# Side-chain preferences of a minibinder against a Streptomyces phosphotransferase

The surface covered by the binder comprised helical segments of a Streptomyces phosphotransferase and a short connecting loop. It was rich in alanine and leucine, with polar and charged residues interspersed.

Target sequence: MRAVADHVPAPALIGYGHVPGHEATALVTADLGPLTLGSVMRSGRISDERALKDLAGLLGRLHRAPVRSWVPRRPLHEQVTSLGRRCPASSLDRIAPALAAIADAVHTAPVWCHGDLHGDNVVLAGPRVIRHLVDFTDAAAGPRESDVAQTLVMTDALSTLRARTVTDAYPLALDHHLVGAWVVFHTLRSWAHSSPGDDRALWARRLDDLSRRTPHLFRTRRPERTR

Starting minibinder, 87 residues: SKELRKRLKELRKELKEKRKEYKEYKKRFAKLEKKLEKEVEKSGSKEAKEKLQKSREAYLSIAYDFIVAIAPLERQIEDVEDELEAQ

Backbone model:
Amino acid sequence: MRAVADHVPAPALIGYGHVPGHEATALVTADLGPLTLGSVMRSGRISDERALKDLAGLLGRLHRAPVRSWVPRRPLHEQVTSLGRRCPASSLDRIAPALAAIADAVHTAPVWCHGDLHGDNVVLAGPRVIRHLVDFTDAAAGPRESDVAQTLVMTDALSTLRARTVTDAYPLALDHHLVGAWVVFHTLRSWAHSSPGDDRALWARRLDDLSRRTPHLFRTRRPERTR
Amino acid sequence: SKELRKRLKELRKELKEKRKEYKEYKKRFAKLEKKLEKEVEKSGSKEAKEKLQKSREAYLSIAYDFIVAIAPLERQIEDVEDELEAQ
């Protein structure tokens, strides 16, 4: 607990200000809602670039914290298997090269992944405007590249410039190929969890865009017929 | 070298066998999945939906094992091919 508080006060926030089931969020959302990094970015109080650098720095602080034994593990096998509740089995064939890249990688030591970091999960509170990470529902011990990739996906920071803003500001070493593979996986996962209609269409479009920019991470339909 | 070519032949054989097994497994599950999807469409029952979901989860668990077995073989073949080309 105290070691995490020194780096990022995440467990203390979960224990004090963040209640599973979002009761505290319900109490503060009426007319004012919490002041978040996302809200100050949307209002223009800080630049997009500054917000992305802040997210990268917060990730670095979290990832430097000791991984305690009670932090759950969610290995790739289990994440892949759970998608069967959401989508047809053939959907994973499309990204098999990305899955293979993740599975074959030499991984650094696991870190404490937030699992859903974006600007609206950074609450700004108190007279010093302290940044508090919230909503650790998806937190797990895992590869740093997975958490960086999830942050890129959730902040729609996938353009070369925006992705580099995050990865350059992130303080630990990254395998960028592995980050790319996790971006593909997390985008598919978001598509699988999306609602029918505009949400599903958005994620399908994002997945298609990735297939054009990183074709080596996707299965081609037929070698002689791909056009 | 003769040793490298023998290793390459063995790796290619193993890869071919694994790809064949995975392809057959995919074909068998595609038939089952289509059948289960029709049952969900027909009845709409909770039991039919759960059976489809559990079958997909079981399939994906095994499909993952194929993916992680195949990827190292492909990389090893590429490495041996590079060594042979460098000679």
């Amino acid at each position: 607990m105290r070691a995490v508080a020194d780096h990022v006060p995440a467990p203390a926030l979960i224990g004090y200000g963040h209640v599973p089931g979002h009761e505290a969020t319900a109490l503060v959302t009426a007319d004012l809602g919490p002041l978040t990094l996302g809200s100050v970015m949307r209002s223009g109080r800080i630049s997009d670039e500054r917000a992305l650098k802040d997210l990268a720095g917060l990730l670095g602080r979290l990832h430097r914290a000791p991984v305690r034994s009670w932090v759950p593990r969610r290995p790739l096998h289990e994440q892949v298997t759970s998608l069967g509740r959401r989508c047809p089995a053939s959907s994973l064939d499309r990204i098999a090269p990305a899955l293979a890249a993740i599975a074959d990688a030499v991984h650094t030591a696991p870190v404490w992944c937030h699992g859903d970091l974006h600007g609206d999960n950074v609450v700004l509170a108190g007279p010093r405007v302290i940044r508090h990470l919230v909503d650790f529902t998806d937190a797990a011990a895992g590869p740093r590249e997975s958490d960086v990739a999830q942050t890129l996906v959730m902040t729609d920071a996938l353009s070369t410039l925006r992705a580099r803003t995050v990865t350059d500001a992130y303080p630990l070493a990254l395998d960028h190929h592995l980050v790319g593979a996790w971006v593909v996986f997390h985008t598919l996962r978001s598509w699988a969890h999306s609602s029918p209609g505009d949400d599903r269409a958005l994620w399908a479009r994002r997945l298609d865009d990735l297939s054009r920019r990183t074709p080596h991470l996707f299965r081609t339909r037929r070698p002689e017929r791909t056009r | 070298s003769k040793e490298l070519r023998k290793r390459l032949k063995e790796l290619r054989k193993e890869l071919k066998e694994k790809r064949k097994e995975y392809k057959e497994y995919k074909k068998r599950f595609a038939k089952l999945e289509k059948k289960l999807e029709k049952e969900v469409e027909k009845s709409g029952s909770k039991e039919a939906k759960e059976k489809l979901q559990k079958s997909r989860e079981a399939y994906l668990s095994i499909a993952y094992d194929f993916i992680v077995a195949i990827a190292p073989l492909e990389r090893q073949i590429e490495d041996v091919e590079d060594e042979l080309e460098a000679q």

In the starting model, binder helix 2 ran along the target surface formed between L76 and D104, while helix 1 approached target A89 and D93. All structures, and all judgements of whether binding rose, fell or held, were computed rather than measured. Each mutant was made from, and compared with, the best design so far, termed the incumbent. Substitutions always refer to the binder.

## The helix 1 flank and the target's H77 surface

The double mutant F29M/S61Y was predicted to diminish binding greatly. On helix 1, M29 lost the phenylalanine's contact with target A89, and binder E33 lost its hydrogen bond to the A89 backbone. On helix 2, Y61 exchanged serine's hydrogen bonding with target H77 for packing against H77 and T81. Neither substitution could be blamed individually.

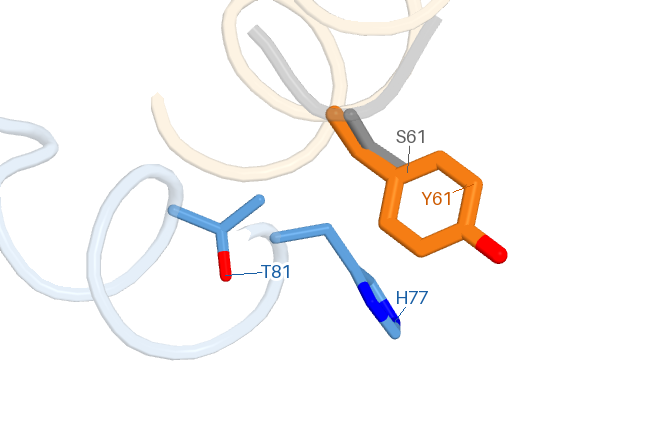
S61Y beside target H77 and T81, with the old side chain gray, the new one orange and target residues blue. The close-ups each come from a single predicted structure, whose polar contacts are dashed; the text counts only contacts that most of the models share.

Y64I also sharply reduced predicted binding. The helix 2 tyrosine had lain against target L76, H77 and V80, whereas the mutant could not be placed reliably. The shorter isoleucine probably could not cover the surface spanned by the ring.

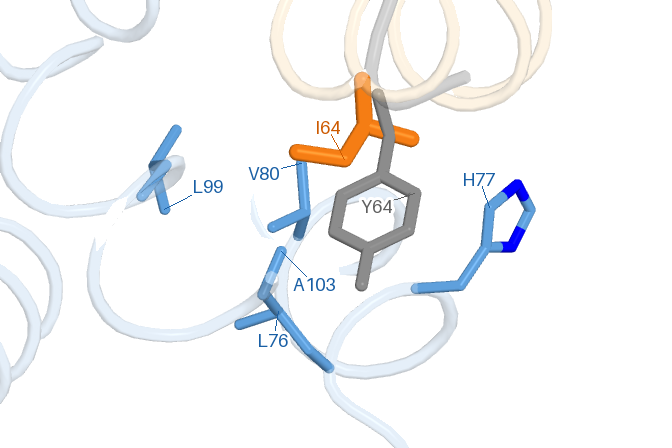
Y64I with target L76, H77, V80, L99 and A103.

F29Y left predicted binding essentially unchanged and was not adopted. Tyrosine rested on target A89 as phenylalanine had, suggesting that the shared ring supplied the contact and the hydroxyl added little.

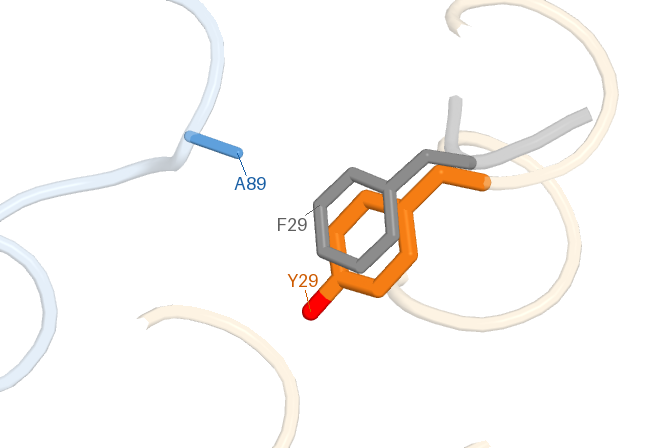
F29Y next to target A89.

With F29L, predicted binding was reduced. Leucine made no lasting contact with the target, and the hydrogen bond from binder E33 to target A89 disappeared. Hydrophobicity alone seemed insufficient here without the reach of a ring.

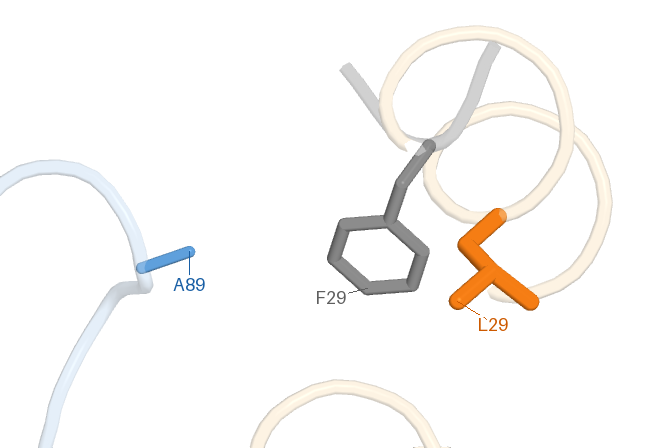
F29L alongside target A89.

K26L was predicted to diminish binding severely. The helix 1 lysine had only grazed target D93, yet the mutant had no dependable bound arrangement. Loss of a longer-range attraction to the aspartate was possible, but so slight a contact did not explain the effect.

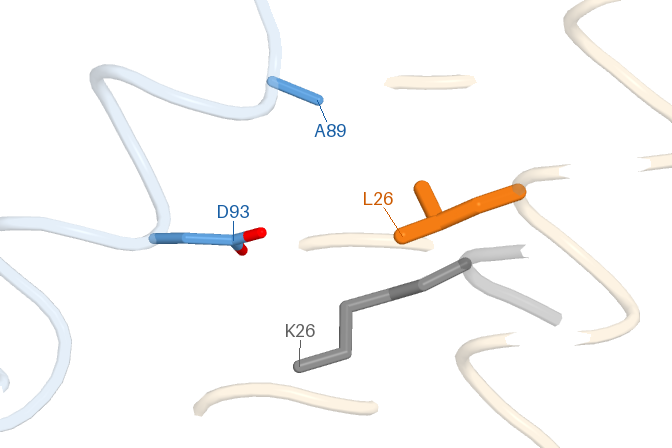
K26L near target A89 and D93.

## Helix 2 and the surface around the target loop

Predicted binding was greatly reduced by E57D. The glutamate had packed against target T81, G84 and R85 and formed a salt bridge with R85; the mutant's placement was uncertain. Aspartate keeps the charge but is a methylene shorter, so reach probably mattered.

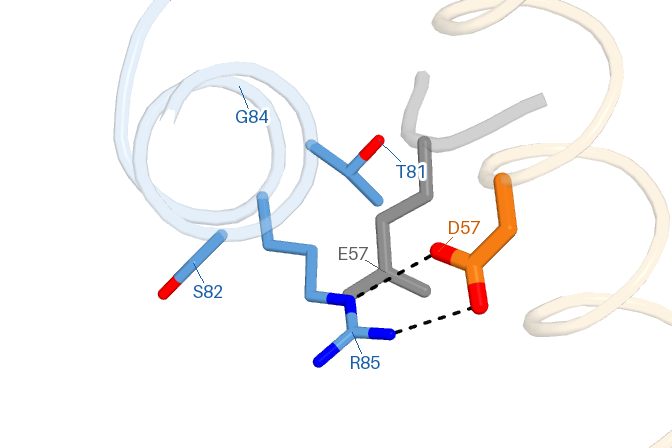
E57D with target T81, S82, G84 and R85.

Y22R/R56K markedly reduced predicted binding. Binder Y22 had hydrogen-bonded to target D93, and binder R56 had rested against target G84, C87 and P88. No reliable complex emerged, and the effects of the paired substitutions could not be separated.

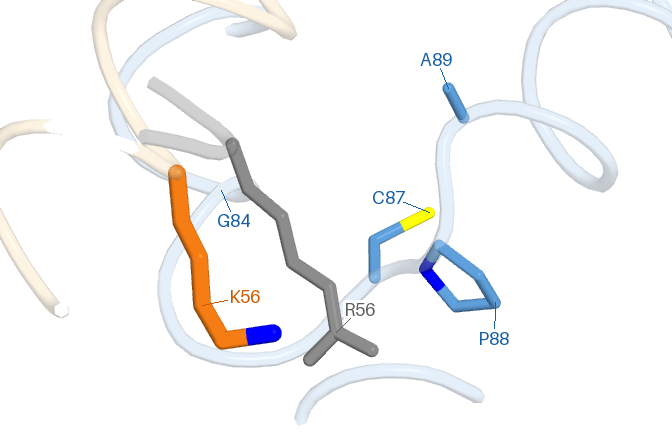
R56K beside target G84, C87, P88 and A89.

L60I was predicted to diminish binding by a wide margin. Isoleucine retained leucine's contacts with target V80, A89 and L92, but backbone hydrogen bonds were lost between binder E33 and target A89 and between binder S61 and target H77. Branching at the β-carbon, next to the main chain, may have altered how the helix sat.

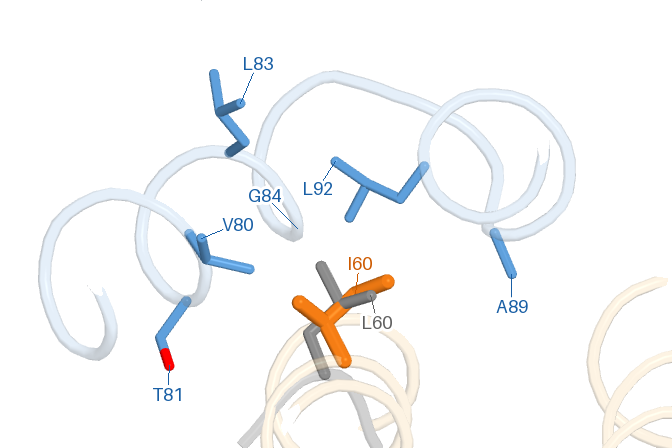
L60I among target V80, T81, L83, G84, A89 and L92.

R56Q reduced predicted binding. Glutamine kept the contact with target G84 and hydrogen-bonded to the R85 backbone, but left loop residues C87 and P88. Binder F29 and E33 also disengaged from target A89, losses that apparently outweighed the new bond.

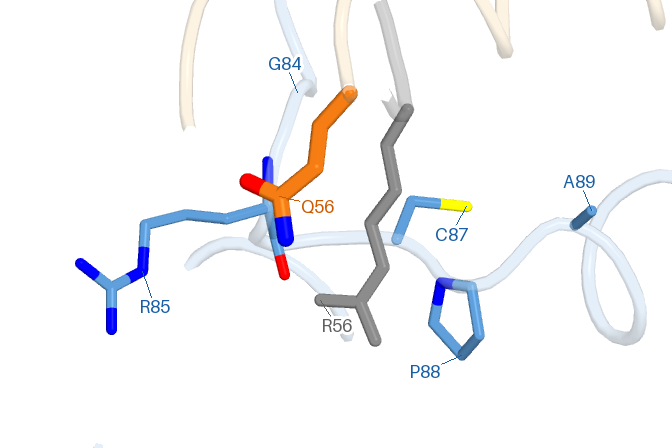
R56Q with target G84, R85, C87, P88 and A89.

For Y64M, predicted binding was much reduced. The mutant gave no trustworthy model to compare with tyrosine's packing on target L76, H77 and V80. Since neither flexible methionine nor branched isoleucine sufficed, this surface seemed to favor tyrosine's broad, flat shape. The starting design remained the incumbent.

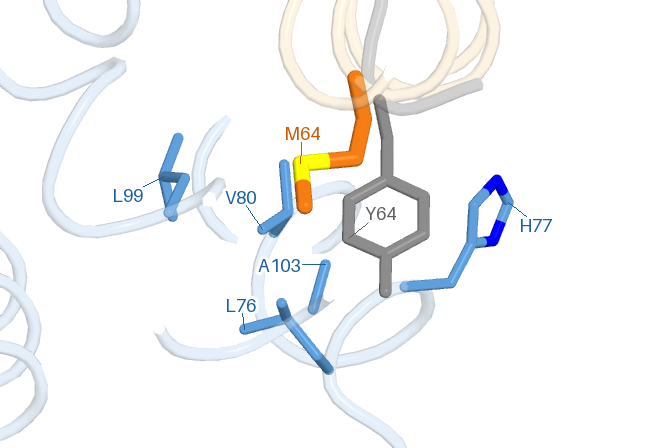
Y64M alongside target L76, H77, V80, L99 and A103.

## The target's A100–D104 edge

V68A/A71R improved predicted binding and became the incumbent. Late in helix 2, A71 had touched only target A100, whereas R71 also reached D104 and formed a salt bridge, joining binder R75 at that carboxylate. A68 kept little of valine's contact with target A103, against which binder Y64 now packed. Elsewhere, binder Y22 lost its hydrogen bond to target D93, and binder L60 left target A89. The added charge pairing was a plausible benefit, but neither substitution was tested alone.

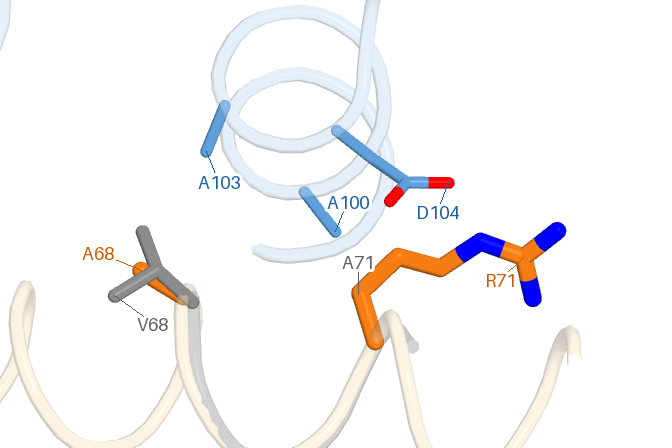
V68A/A71R with target A100, A103 and D104.

## The central patch and its borders

L60V greatly reduced predicted binding relative to this incumbent. Leucine had contacted target V80, L83 and L92; valine touched G84 in place of L83, while binder R56 and E57 lost their packing on G84. Like isoleucine, valine is β-branched, which strengthened the inference that this shape fitted poorly.

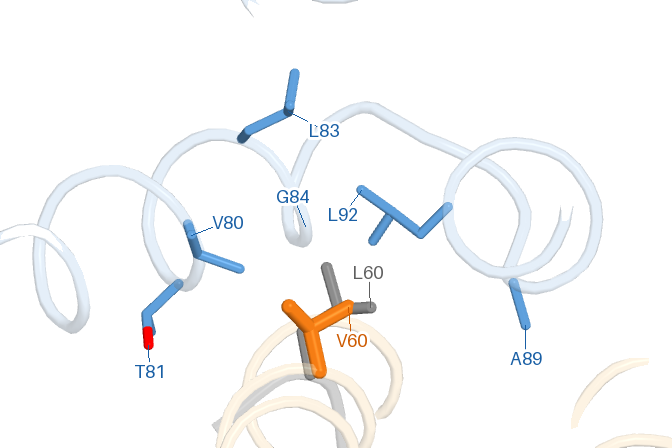
L60V among target V80, T81, L83, G84, A89 and L92.

F29R was predicted to diminish binding. Arginine found no stable partner to replace phenylalanine's contact with target A89. A flexible, charged side chain was presumably a poor match for the alanine methyl group.

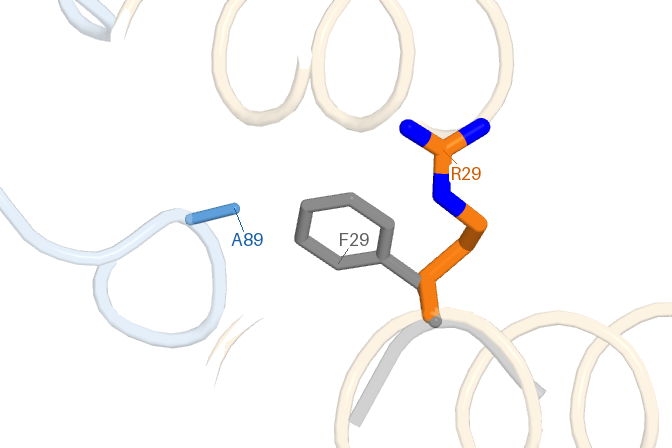
F29R beside target A89.

Predicted binding was about the same with R56V, which was not carried forward. Valine gave up target C87 and P88 but kept G84 and gained A89, against which binder E33 also packed. Arginine thus appeared dispensable in this background, perhaps because A89 stayed engaged, whereas R56Q had cost helix 1 its hold there.

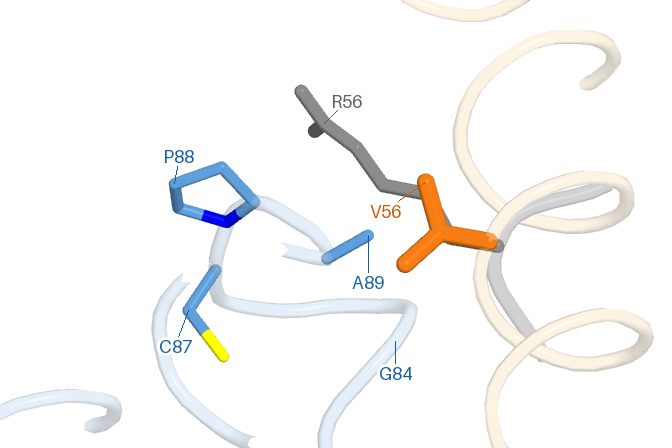
R56V with target G84, C87, P88 and A89.

A68D strongly reduced predicted binding. Alanine had merely brushed target A103, and the mutant could not be positioned with confidence. A carboxylate beside this nonpolar residue might have been costly to desolvate, or repelled by nearby target D104.

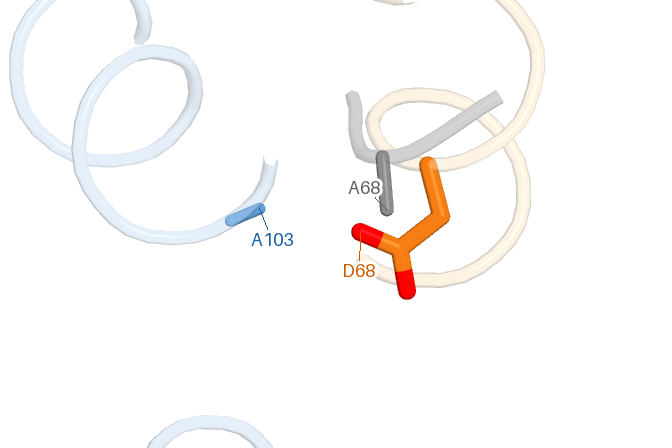
A68D near target A103, with the mutant laid onto the incumbent's pose.

E33F was predicted to diminish binding drastically. The helix 1 glutamate had hydrogen-bonded to the backbone of target A89, and no convincing complex was obtained after its replacement. A phenyl ring cannot supply that bond, and its bulk may also have crowded the loop.

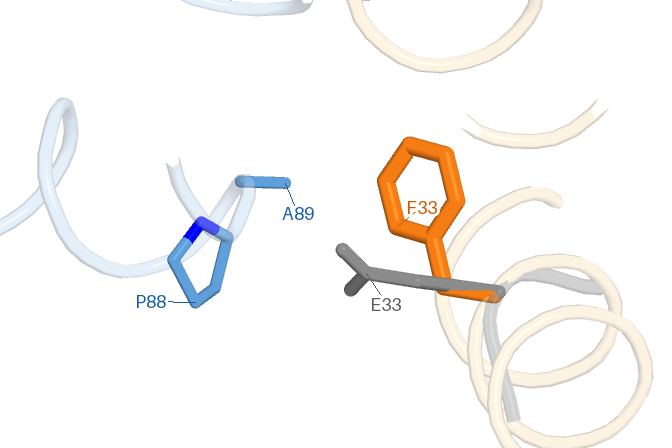
E33F near target P88 and A89, superimposed on the incumbent's pose.

Q53I was predicted to boost binding and joined V68A/A71R in the incumbent. Both glutamine and isoleucine packed against target R85 from helix 2, so the contacts alone did not explain the gain. Isoleucine may have better complemented the aliphatic portion of the arginine.

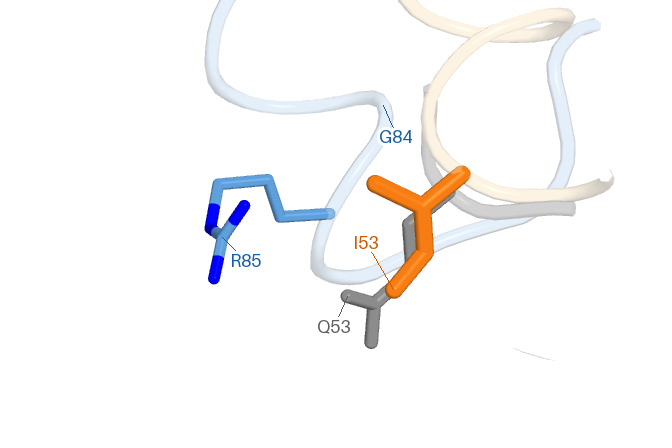
Q53I beside target G84 and R85.

With L60F, predicted binding was improved, and the substitution was retained. Phenylalanine preserved leucine's contacts with target V80, L83, A89 and L92 and extended to G84, C87 and P88. Binder D65 gained a hydrogen bond to target H77 and binder S61 packed on target T81, although binder R56 and E57 released target C87 and T81, respectively. The ring probably filled the space beside the loop more completely, without the β-branching of isoleucine or valine.

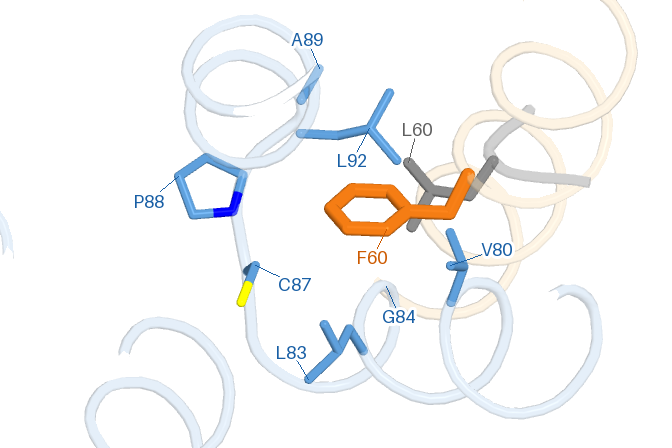
L60F among target V80, L83, G84, C87, P88, A89 and L92.

## The interface as a whole

The best design carried Q53I/L60F/V68A/A71R. Its predicted binding was greatly improved over the start, and its interface was modelled with confidence.

Final sequence: SKELRKRLKELRKELKEKRKEYKEYKKRFAKLEKKLEKEVEKSGSKEAKEKLIKSREAYFSIAYDFIAAIRPLERQIEDVEDELEAQ

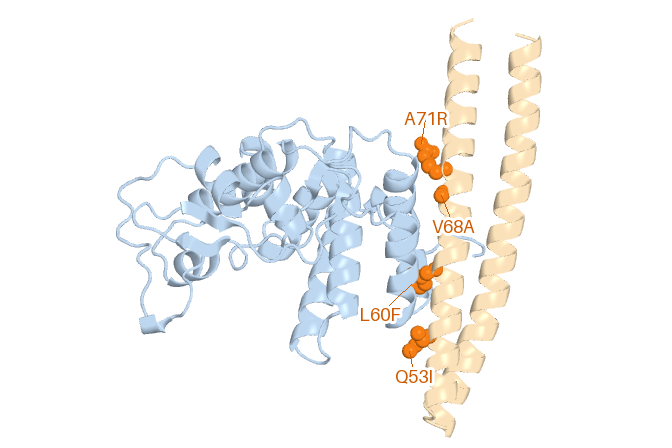
The whole final complex, with the target pale blue, the binder pale orange and side chains that differ from the start as orange spheres.

The predictions favored an interface carried by large nonpolar and aromatic side chains on binder helix 2: F60 between target V80, L92 and the loop, and Y64 across target L76, H77, V80 and A103. Binder I67 covered target A96, L99 and A100 but was never varied. Target R85 was best served by isoleucine at binder position 53 and the full reach of glutamate at 57. Toward target D104, the favored combination was alanine at 68 with arginine at 71, alongside binder R75. On helix 1, the predictions favored an aromatic ring at 29 and the hydrogen-bonding glutamate at 33, both directed at target A89.

Binder position 56 tolerated valine but fared worse with glutamine. The predictions also argued against β-branched residues at 60, isoleucine or methionine at 64, aspartate at 57 or 68, leucine or arginine at 29, phenylalanine at 33, and leucine in place of K26.